Scientist: The surface this nanobody covers, on a helix-turn-helix domain protein from Salinibacter ruber, is made of helices and loops, with hydrophobic side chains bordered by charged ones.

The target sequence is MITGPLVPGLLTFLPSPTETMNTDITESSGNVFRDLGFDGGEAESLRVRARLMAPLERFLRKQGITQAEAADGLDTTQARISALMNGKIQAFSIDALINMLDRAGLEVDVNVRPKNT

The starting nanobody is QVQLQESGGGLVQAGGSLRLSCAASGTISGIFISGWYRQAPGKEREFVATILSAGITKYADSVKGRFTISRDNAKNTVYLQMNSLKPEDTAVYYCAVATLADLDKLYWGQGTQVTVSS

A model of the two together, with the target as the first chain:
């Protein structure tokens, strides 16, 4: 049983009918924004921001501190921490995320490669 | 894990309207994108509409001006308002989301049938 990849215009397999009431899960094409209707540089920018936000959100969740304490620690506002924890990717620039990661003591590595084979 | 439940499908006359709902539950923190796809019998599943958690939306050309995606953050529910329905809109409609917990996965509901009679 296989669920299909989410390439625009290339719909593949639904899960086997042997399931009853489960939420189905598929592997992304490598960019869920492209899978869900964004294109070009916009989709790539959103993907990069998501990849920066995810480890920062996980780091803060593991600290066991309040959003107010996180805001103080990262020299930002509680509203910004709330937006981060709620996945508001469009509200953050890449620069802002890099600065927040640095203040959290997290190092960013960047790799660039050709898109095709 | 994230659980999704679609509702609001049914039979409607051409020119009519329906509103689909997709309620998210479970580990819903960090859902950053939600969307709707549809699949007609014998056809590939196709993109319909998407909404970012910040409110930015995208639509397939075939539904622009007729369908509106929206989100109620308090209820963790995404809606698809479908107006001026056509027989070509007949399909099973699926809700999909992605979360910060796993950027390489999409989570899908079980689908809700929409049938538009001429």
């Amino acid at each position: 049983m296989i669920t299909g990849p989410l390439v625009p215009g290339l719909l593949t397999f639904l899960p086997s009918p042997t399931e009853t009431m489960n939420t189905d899960i598929t592997e992304s094409s490598g960019n869920v924004f492209r899978d869900l209707g964004f294109d070009g540089g916009e989709a790539e920018s959103l993907r990069v921001r998501a990849r920066l936000m995810a480890p920062l959100e996980r780091f803060l969740r593991k600290q066991g501190i309040t959003q107010a304490e996180a805001a103080d620690g990262l020299d930002t506002t509680q509203a910004r921490i709330s937006a981060l924890m709620n996945g508001k990717i469009q509200a953050f620039s890449i620069d802002a995320l890099i600065n927040m990661l640095d203040r959290a003591g997290l190092e960013v590595d960047v790799n660039v490669r050709p898109k095709n084979t | 894990q994230v659980q999704l439940q679609e509702s609001g499908g049914g039979l409607v006359q051409a020119g009519g309207s329906l509103r689909l709902s997709c309620a998210a539950s479970g580990t819903i923190s960090g859902i950053f994108i939600s969307g709707w796809y549809r699949q007609a019998p014998g056809k590939e599943r196709e993109f319909v509409a998407t909404i970012l958690s910040a409110g930015i939306t995208k639509y397939a050309d075939s539904v622009k001006g007729r369908f509106t995606i929206s989100r109620d953050n308090a209820k963790n529910t995404v809606y698809l308002q479908m107006n001026s329905l056509k027989p070509e809109d007949t399909a099973v409609y699926y809700c999909a989301v992605a979360t910060l917990a796993d950027l390489d996965k999409l989570y899908w509901g079980q689908g809700t049938q929409v049938t538009v009679s001429s």

Numbering is sequential along each chain, with no antibody scheme. How do they meet?

Colleague: Every structure and every gain, loss or neutral effect here is a computational estimate, not a measurement. All three CDRs and some framework residues take part, covering target Val32, Phe33, Leu36 and Phe38, the helix from Leu46 to Arg61, and the region around Gly87. Each variant is compared with the reference, the best design so far, initially the starting nanobody.

Scientist: Take aspartate in place of Ser53, glutamate in place of Leu100 and asparagine in place of Leu106. In CDR2, Ser53 hydrogen-bonds to the backbone of target Gly87 and Lys88. In CDR3, Leu100 rests on target Met53, Ala54 and Glu57, and Leu106 on Val32, Asp35 and Leu36. What happens?

Colleague: Predicted binding is greatly reduced, and no reliable pose emerges. Making both leucines polar plausibly weakens the hydrophobic contact, though the replacements cannot be judged separately.

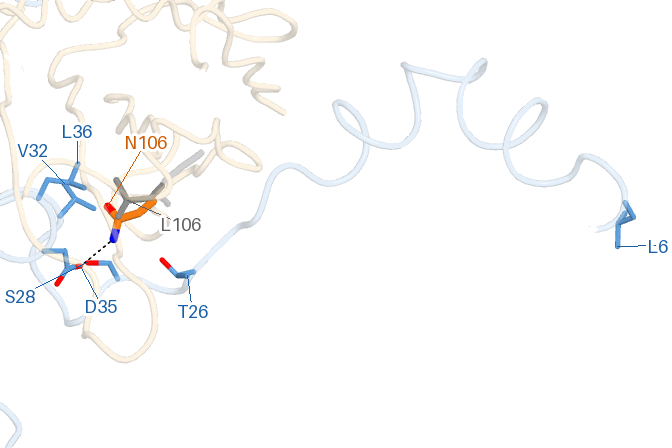
Asparagine in place of Leu106 near target Val32, Asp35 and Leu36, with the old side chain gray, the new one orange and target residues blue. Each close-up shows one of several predicted models, with close polar atoms joined by dashes; the text goes by what most predictions agree on, which may be fewer bonds.

Scientist: What about aspartate in place of Ala98, a CDR3 residue lying against target Val32?

Colleague: That brings a large predicted loss, with the placement left uncertain. A carboxylate pressed against valine would probably shed water without finding a polar partner.

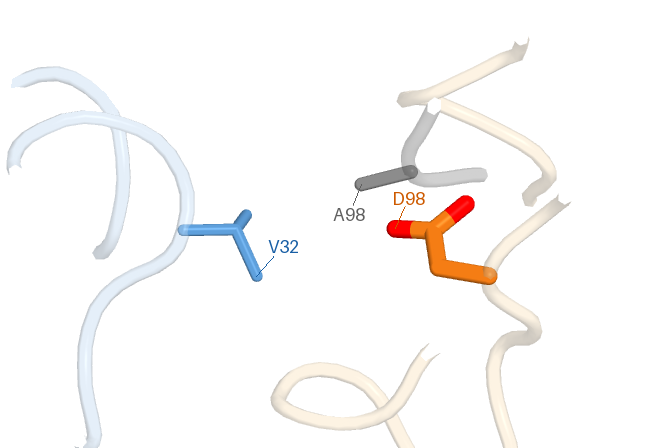
Aspartate in place of Ala98, beside target Val32.

Scientist: Leu52 in CDR2 touches target Phe33, Phe38, Leu46 and Gln90. How does alanine in place of Leu52 fare?

Colleague: Predicted binding is essentially unchanged, so leucine stays. Alanine keeps only the Phe38 contact, while binder Ser53 gains a hydrogen bond to the backbone of target Ile89. That may compensate, or the leucine may contribute less than its contacts suggest.

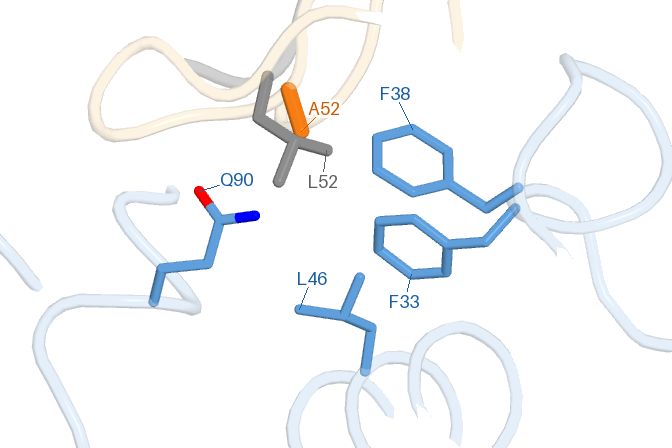
Alanine in place of Leu52, with target Phe33, Phe38, Leu46 and Gln90.

Scientist: And phenylalanine in place of Leu52, with glutamine in place of Leu103, which lies in CDR3 against target Ala50, Arg51 and Ala54?

Colleague: The pair ranks far worse and has no dependable pose. The ring may crowd its neighbours, or glutamine may be too polar for the alanine-rich helix face.

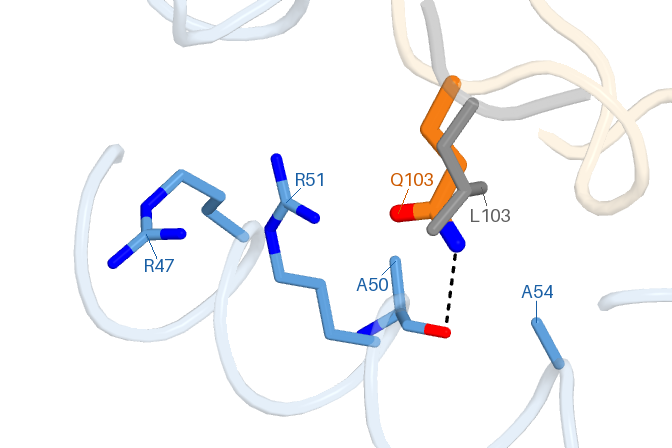
Glutamine in place of Leu103, near target Arg47, Ala50, Arg51 and Ala54.

Scientist: Consider proline in place of Ser53, isoleucine in place of Leu100 and aspartate in place of Tyr107. The first two have the contacts described earlier, and Tyr107 in CDR3 meets target Thr23 and Ile25.

Colleague: This variant underperforms heavily in silico, without a trustworthy binding arrangement. Proline restricts the backbone, isoleucine branches differently, and aspartate replaces an aromatic surface with charge. Any could contribute.

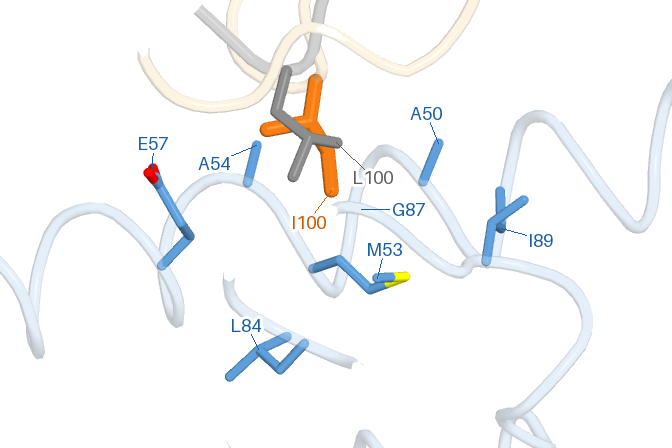
Isoleucine in place of Leu100, near target Met53, Ala54 and Glu57.

Scientist: Ile56 in CDR2 leans on target Gln90. What does serine in place of Ile56 do?

Colleague: Predicted binding is improved, and this becomes the reference. Serine only grazes Gln90, and binder Ser53 now hydrogen-bonds to the backbone of target Asn86. A small polar residue may suit this polar edge and let the loop settle differently.

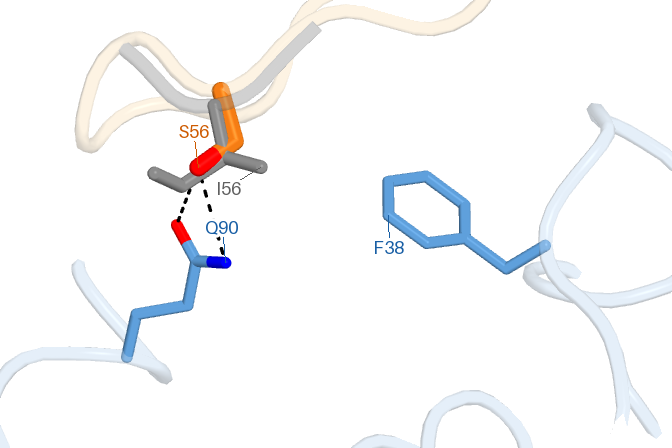
Serine in place of Ile56, with target Phe38 and Gln90.

Scientist: Suppose we put aspartate in place of Ser53, methionine in place of Ser56 and glutamate in place of Asp104. Besides those CDR2 contacts, Ser53 touches target Lys88, while Asp104 in CDR3 has a backbone hydrogen bond with target Ser28 and a salt bridge with Arg51.

Colleague: The predicted effect is negative. Asp53 touches target Lys88 and Gln90 but lacks the Asn86 bond, and Met56 reaches Phe38 and Glu42. Glu104 keeps the backbone bond but loses the salt bridge. The missing polar interactions may outweigh the added packing.

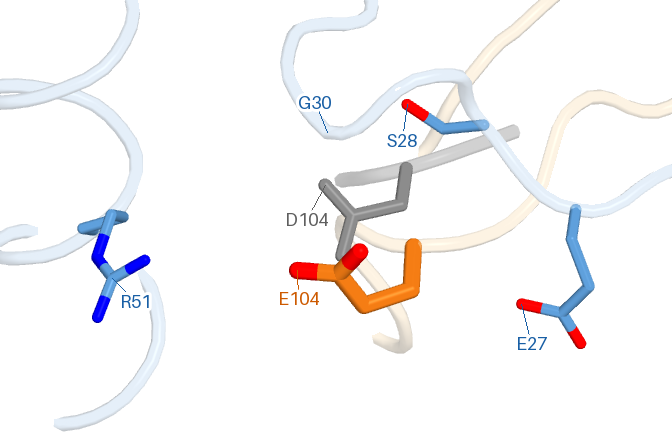
Glutamate in place of Asp104, near target Ser28 and Arg51.

Scientist: What of proline in place of Ile31, glutamate in place of Asp104 and histidine in place of Leu106? Ile31 in CDR1 skims target Asn86 and Gly87, Asp104 pairs with Arg51, and Leu106 covers Val32 and Leu36.

Colleague: Together they give a large predicted loss and no well-defined pose. Histidine may fit the hydrophobic patch poorly, as asparagine might have, but neither is tested alone.

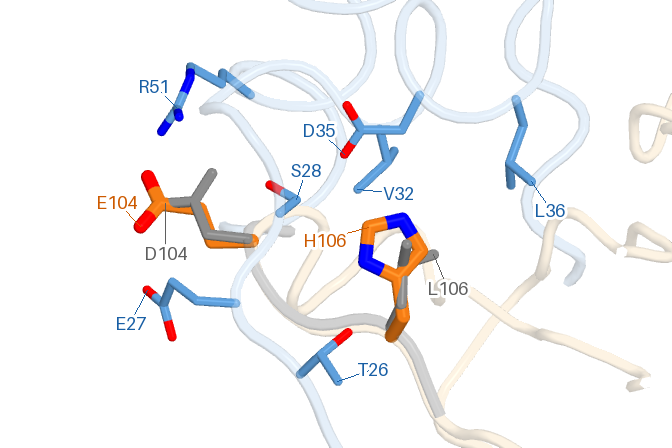
Histidine in place of Leu106 and glutamate in place of Asp104, laid onto the earlier design's pose near target Val32, Leu36 and Arg51.

Scientist: Ala101 in CDR3 has no consistent target contact. What about glycine in place of Ala101?

Colleague: The predicted effect is neutral, and the reference stands. Glycine makes no lasting contact either, so the methyl group seems dispensable.

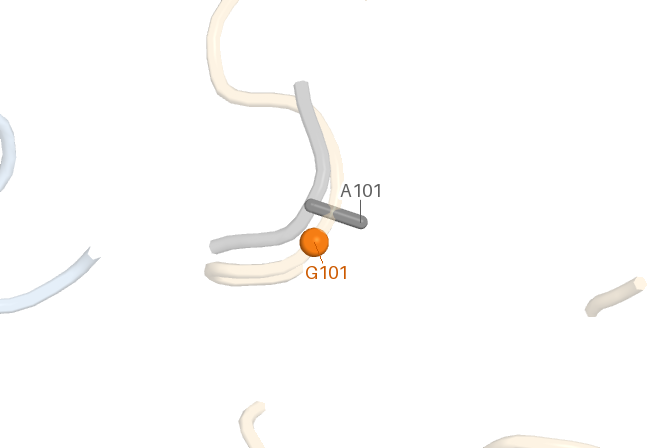
Glycine in place of Ala101, with no target residue close enough to draw.

Scientist: Now combine glycine in place of Ala101 with threonine in place of Ser53 and proline in place of Leu103. Ser53 contacts target Asn86 and Lys88, and Leu103 contacts Ala50, Arg51 and Ala54.

Colleague: Predicted binding is greatly improved, and all three enter the reference. Pro103 keeps the leucine's partners, Thr53 only brushes target Asn86, Gly87 and Lys88, and binder Phe32 gains contact with target Ala50. Binder Leu4 and Tyr107 let go of target Thr23, and Asp104 loses its bond to Ser28. Proline may stiffen CDR3 while keeping a nonpolar face against the helix, but its share is not isolated.

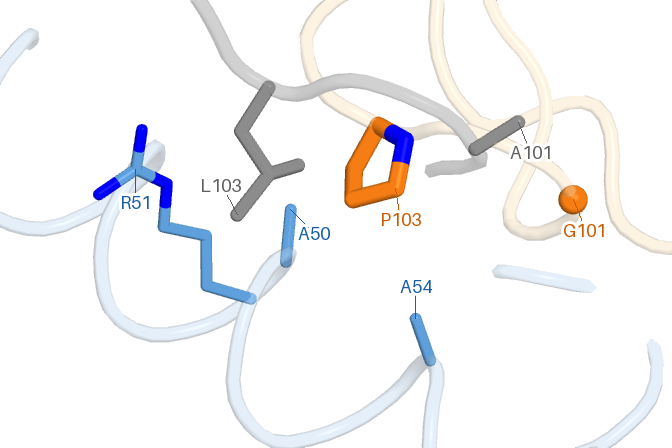
Proline in place of Leu103 and glycine in place of Ala101, with target Ala50, Arg51 and Ala54.

Scientist: How about arginine in place of Ile31, which is only just in touch with target Asn86 and Gly87?

Colleague: It ranks far worse. Arginine is just as marginal a contact, and binder Ile33 loses target Phe38. The contacts explain little of so large a drop; isoleucine may support the shape of CDR1.

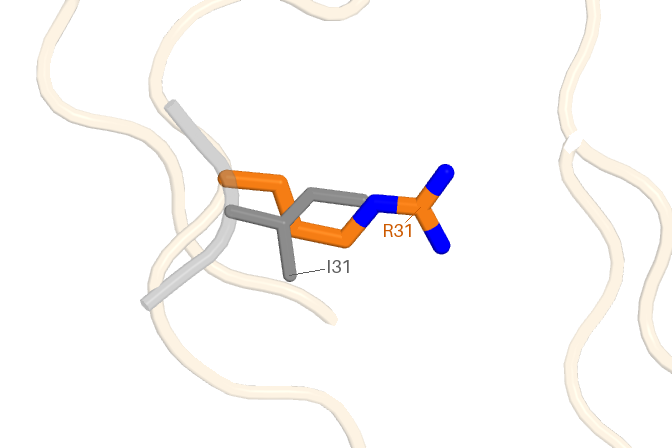
Arginine in place of Ile31, with no target residue close enough to draw.

Scientist: Take leucine in place of Ser29 and tyrosine in place of Lys58. Ser29 in CDR1 now grazes target Glu57 and Arg61. Lys58 in CDR2 lies on target Phe38 and forms a salt bridge with Glu42.

Colleague: A large predicted loss follows. Leu29 rests on Arg61, but Tyr58 has no stable target contact. Losing lysine is a plausible cause, since its hydrocarbon stem suits the ring and its charged tip suits the glutamate.

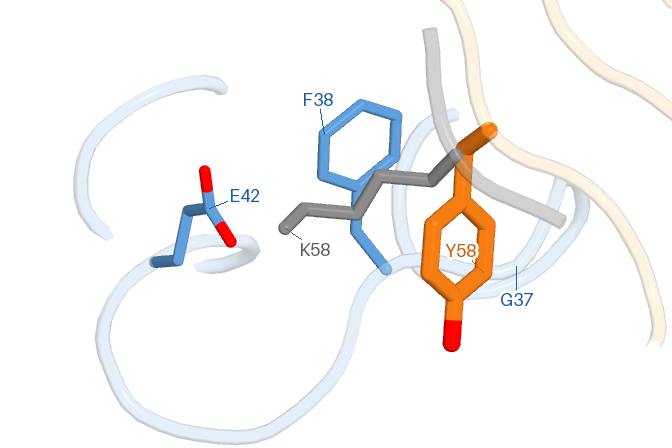
Tyrosine in place of Lys58, near target Gly37, Phe38 and Glu42.

Scientist: And asparagine in place of Lys58 with isoleucine in place of Asp104, the partners of target Glu42 and Arg51 respectively?

Colleague: Predicted binding is sharply reduced, and the nanobody cannot be placed with confidence. Neither new side chain can form a salt bridge, which suggests that at least one of these pairings matters.

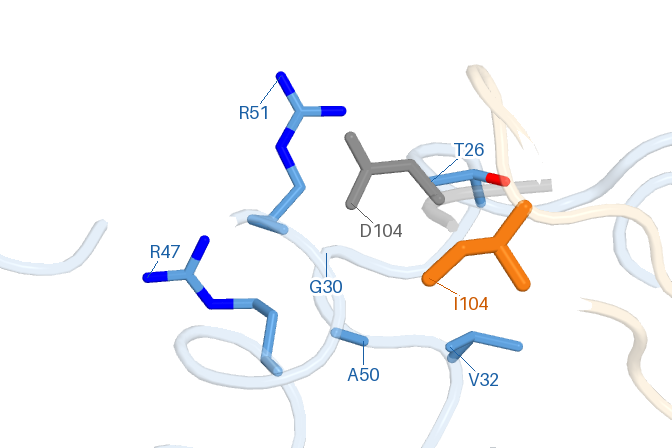
Isoleucine in place of Asp104, near target Arg47, Ala50 and Arg51.

Scientist: What about threonine in place of Ile28 and glycine in place of Ala54? Ile28 in CDR1 has no persistent target contact, and Ala54 in CDR2 lightly touches target Lys88 and Gln90.

Colleague: This outperforms the reference in silico and takes over. Thr28 hydrogen-bonds through its backbone to target Arg61, and binder Gly30 does likewise to Glu57. Gly54 just grazes Lys88. CDR1 may sit better against the helix, though either replacement could be responsible.

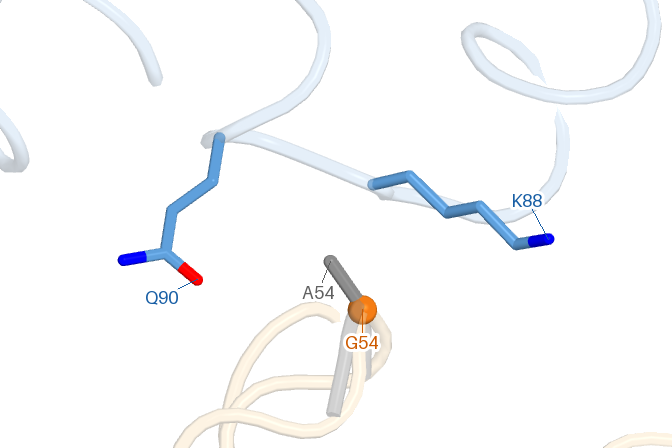
Glycine in place of Ala54, near target Lys88 and Gln90.

Scientist: Consider isoleucine in place of Thr28, tyrosine in place of Ser29 and serine in place of Thr53. Thr28 bonds to target Arg61, Ser29 now bonds to Glu57, and Thr53 skirts Asn86 through Lys88.

Colleague: It ranks about the same, so the reference is kept. The pose shifts, Ile28 disengages, Tyr29 rests on Arg61, and Ser53 regains its Asn86 bond and Lys88 contact. Binder Leu100 gains target Gly87, while Gly30 loses Glu57 and Leu52 loses Leu46. These exchanges may balance, and neither threonine appears indispensable.

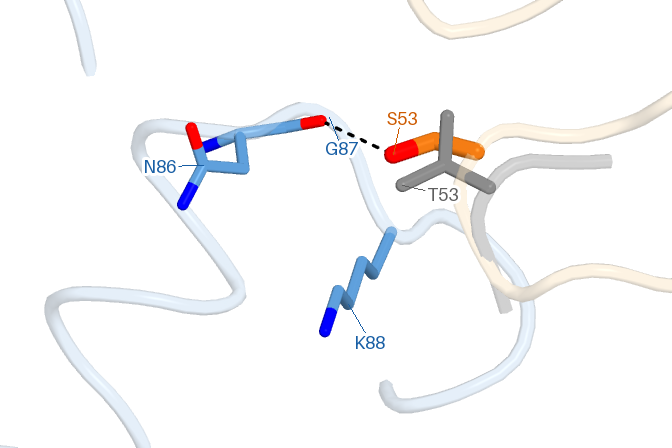
Serine in place of Thr53, beside target Asn86, Gly87 and Lys88.

Scientist: Binder Phe32 in CDR1 sits among target Val32, Phe33, Ala50, Gly87 and Ile89. What does tryptophan in place of Phe32 give?

Colleague: The predicted effect is strongly negative. Tryptophan keeps those partners except Val32. Binder Ile33 and Leu52 lose target Phe33, and Ala98 loses target Val32, though some contacts form elsewhere. The larger ring probably pushes its neighbours off the hydrophobic centre.

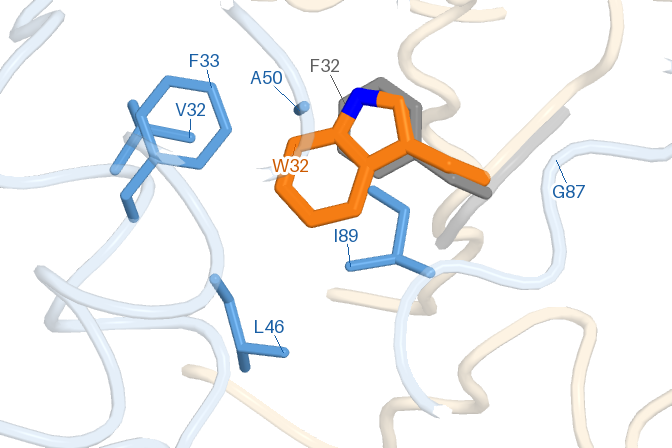
Tryptophan in place of Phe32, among target Val32, Phe33, Leu46, Ala50, Gly87 and Ile89.

Scientist: And phenylalanine in place of Gly30, whose backbone bonds to target Glu57?

Colleague: Predicted binding is reduced. The ring reaches target Met85 and Asn86, and binder Thr53 and Trp108 add contacts. However, binder residues 29 and 30 lose their Glu57 bonds, Leu52 loses target Leu46, and Lys58 loses its salt bridge. Accommodating the ring seems to disturb even distant interactions.

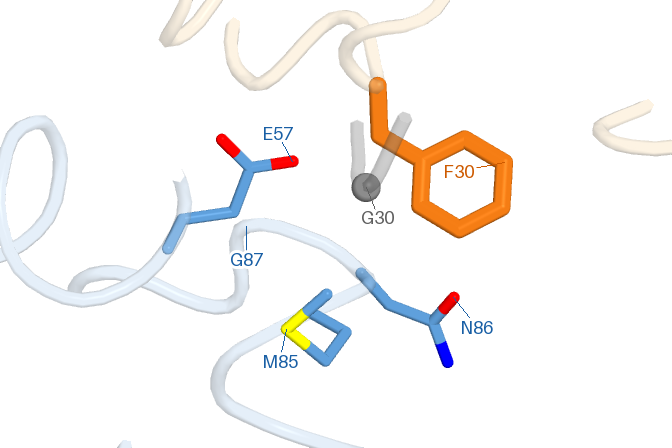
Phenylalanine in place of Gly30, near target Glu57, Met85, Asn86 and Gly87.

Scientist: Take serine in place of Gly30, phenylalanine in place of Thr50 and valine in place of Lys58. Gly30 bonds to target Glu57, Thr50 in CDR2 touches Leu36 and bonds to its backbone, and Lys58 engages Phe38 and Glu42.

Colleague: The variant ranks far worse, and its pose moves. Ser30 keeps the backbone bond, adds hydrogen bonds to Glu57 and the Met85 backbone, and touches Asn86. Phe50 meets Leu36 without a hydrogen bond, and Val58 hardly reaches it. Despite some new contacts, binder Phe32 loses target Ala50, Ile33 loses Phe38, and Tyr37 loses its bond to Asp35. The serine's new bonds apparently cannot offset these losses.

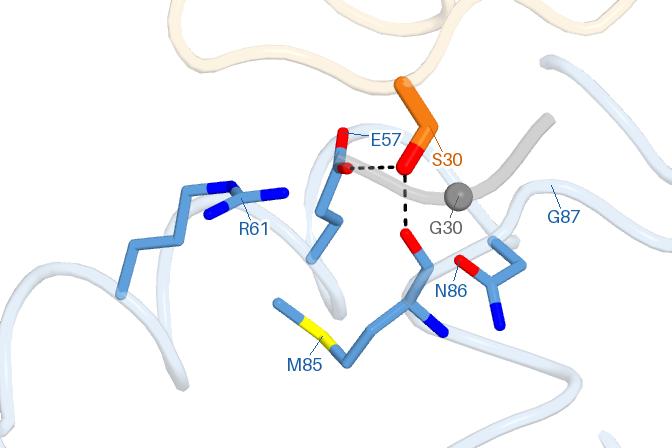
Serine in place of Gly30, near target Glu57, Arg61, Met85, Asn86 and Gly87.

Scientist: Which design comes out best overall?

Colleague: The one carrying Thr28, Thr53, Gly54, Ser56, Gly101 and Pro103. It ranks far better than the start, with a confidently predicted interface in which Ser56 hydrogen-bonds to target Gln90.

Its sequence is QVQLQESGGGLVQAGGSLRLSCAASGTTSGIFISGWYRQAPGKEREFVATILTGGSTKYADSVKGRFTISRDNAKNTVYLQMNSLKPEDTAVYYCAVATLGDPDKLYWGQGTQVTVSS

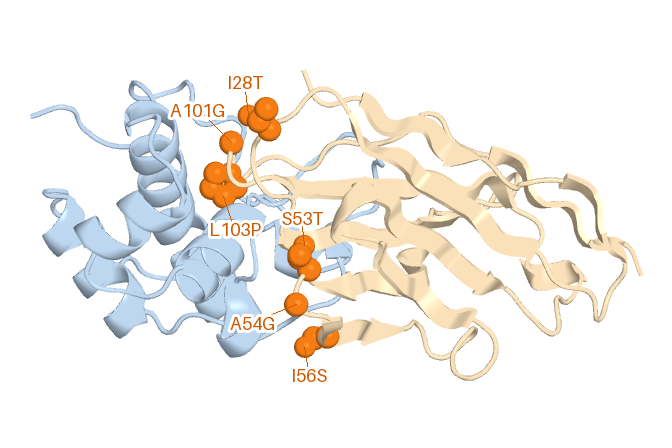
The whole final complex, with the target pale blue, the binder pale orange and side chains that differ from the start as orange spheres.

Scientist: So what does this target want from a binder?

Colleague: The predictions favor a snug, largely nonpolar cover for target Val32, Phe33, Leu36 and Phe38, supplied by binder Phe32, Ile33, Ala98 and Leu106, with framework Tyr37 and Phe47 alongside. Leu52 joins in but tolerates alanine. Leu100 and Pro103 provide nonpolar surfaces for the target helix around Ala54.

Around that centre, they favor lysine at binder position 58 for target Glu42 and aspartate at 104 for Arg51, although neither is replaced alone. Small residues suit binder positions 30 and 56, facing target Glu57 and Gln90. The predictions argue against charge at binder position 98, arginine at 31, a larger ring at 32 and bulk at 30, and against new peripheral contacts that come at the expense of the central packing or the salt bridges.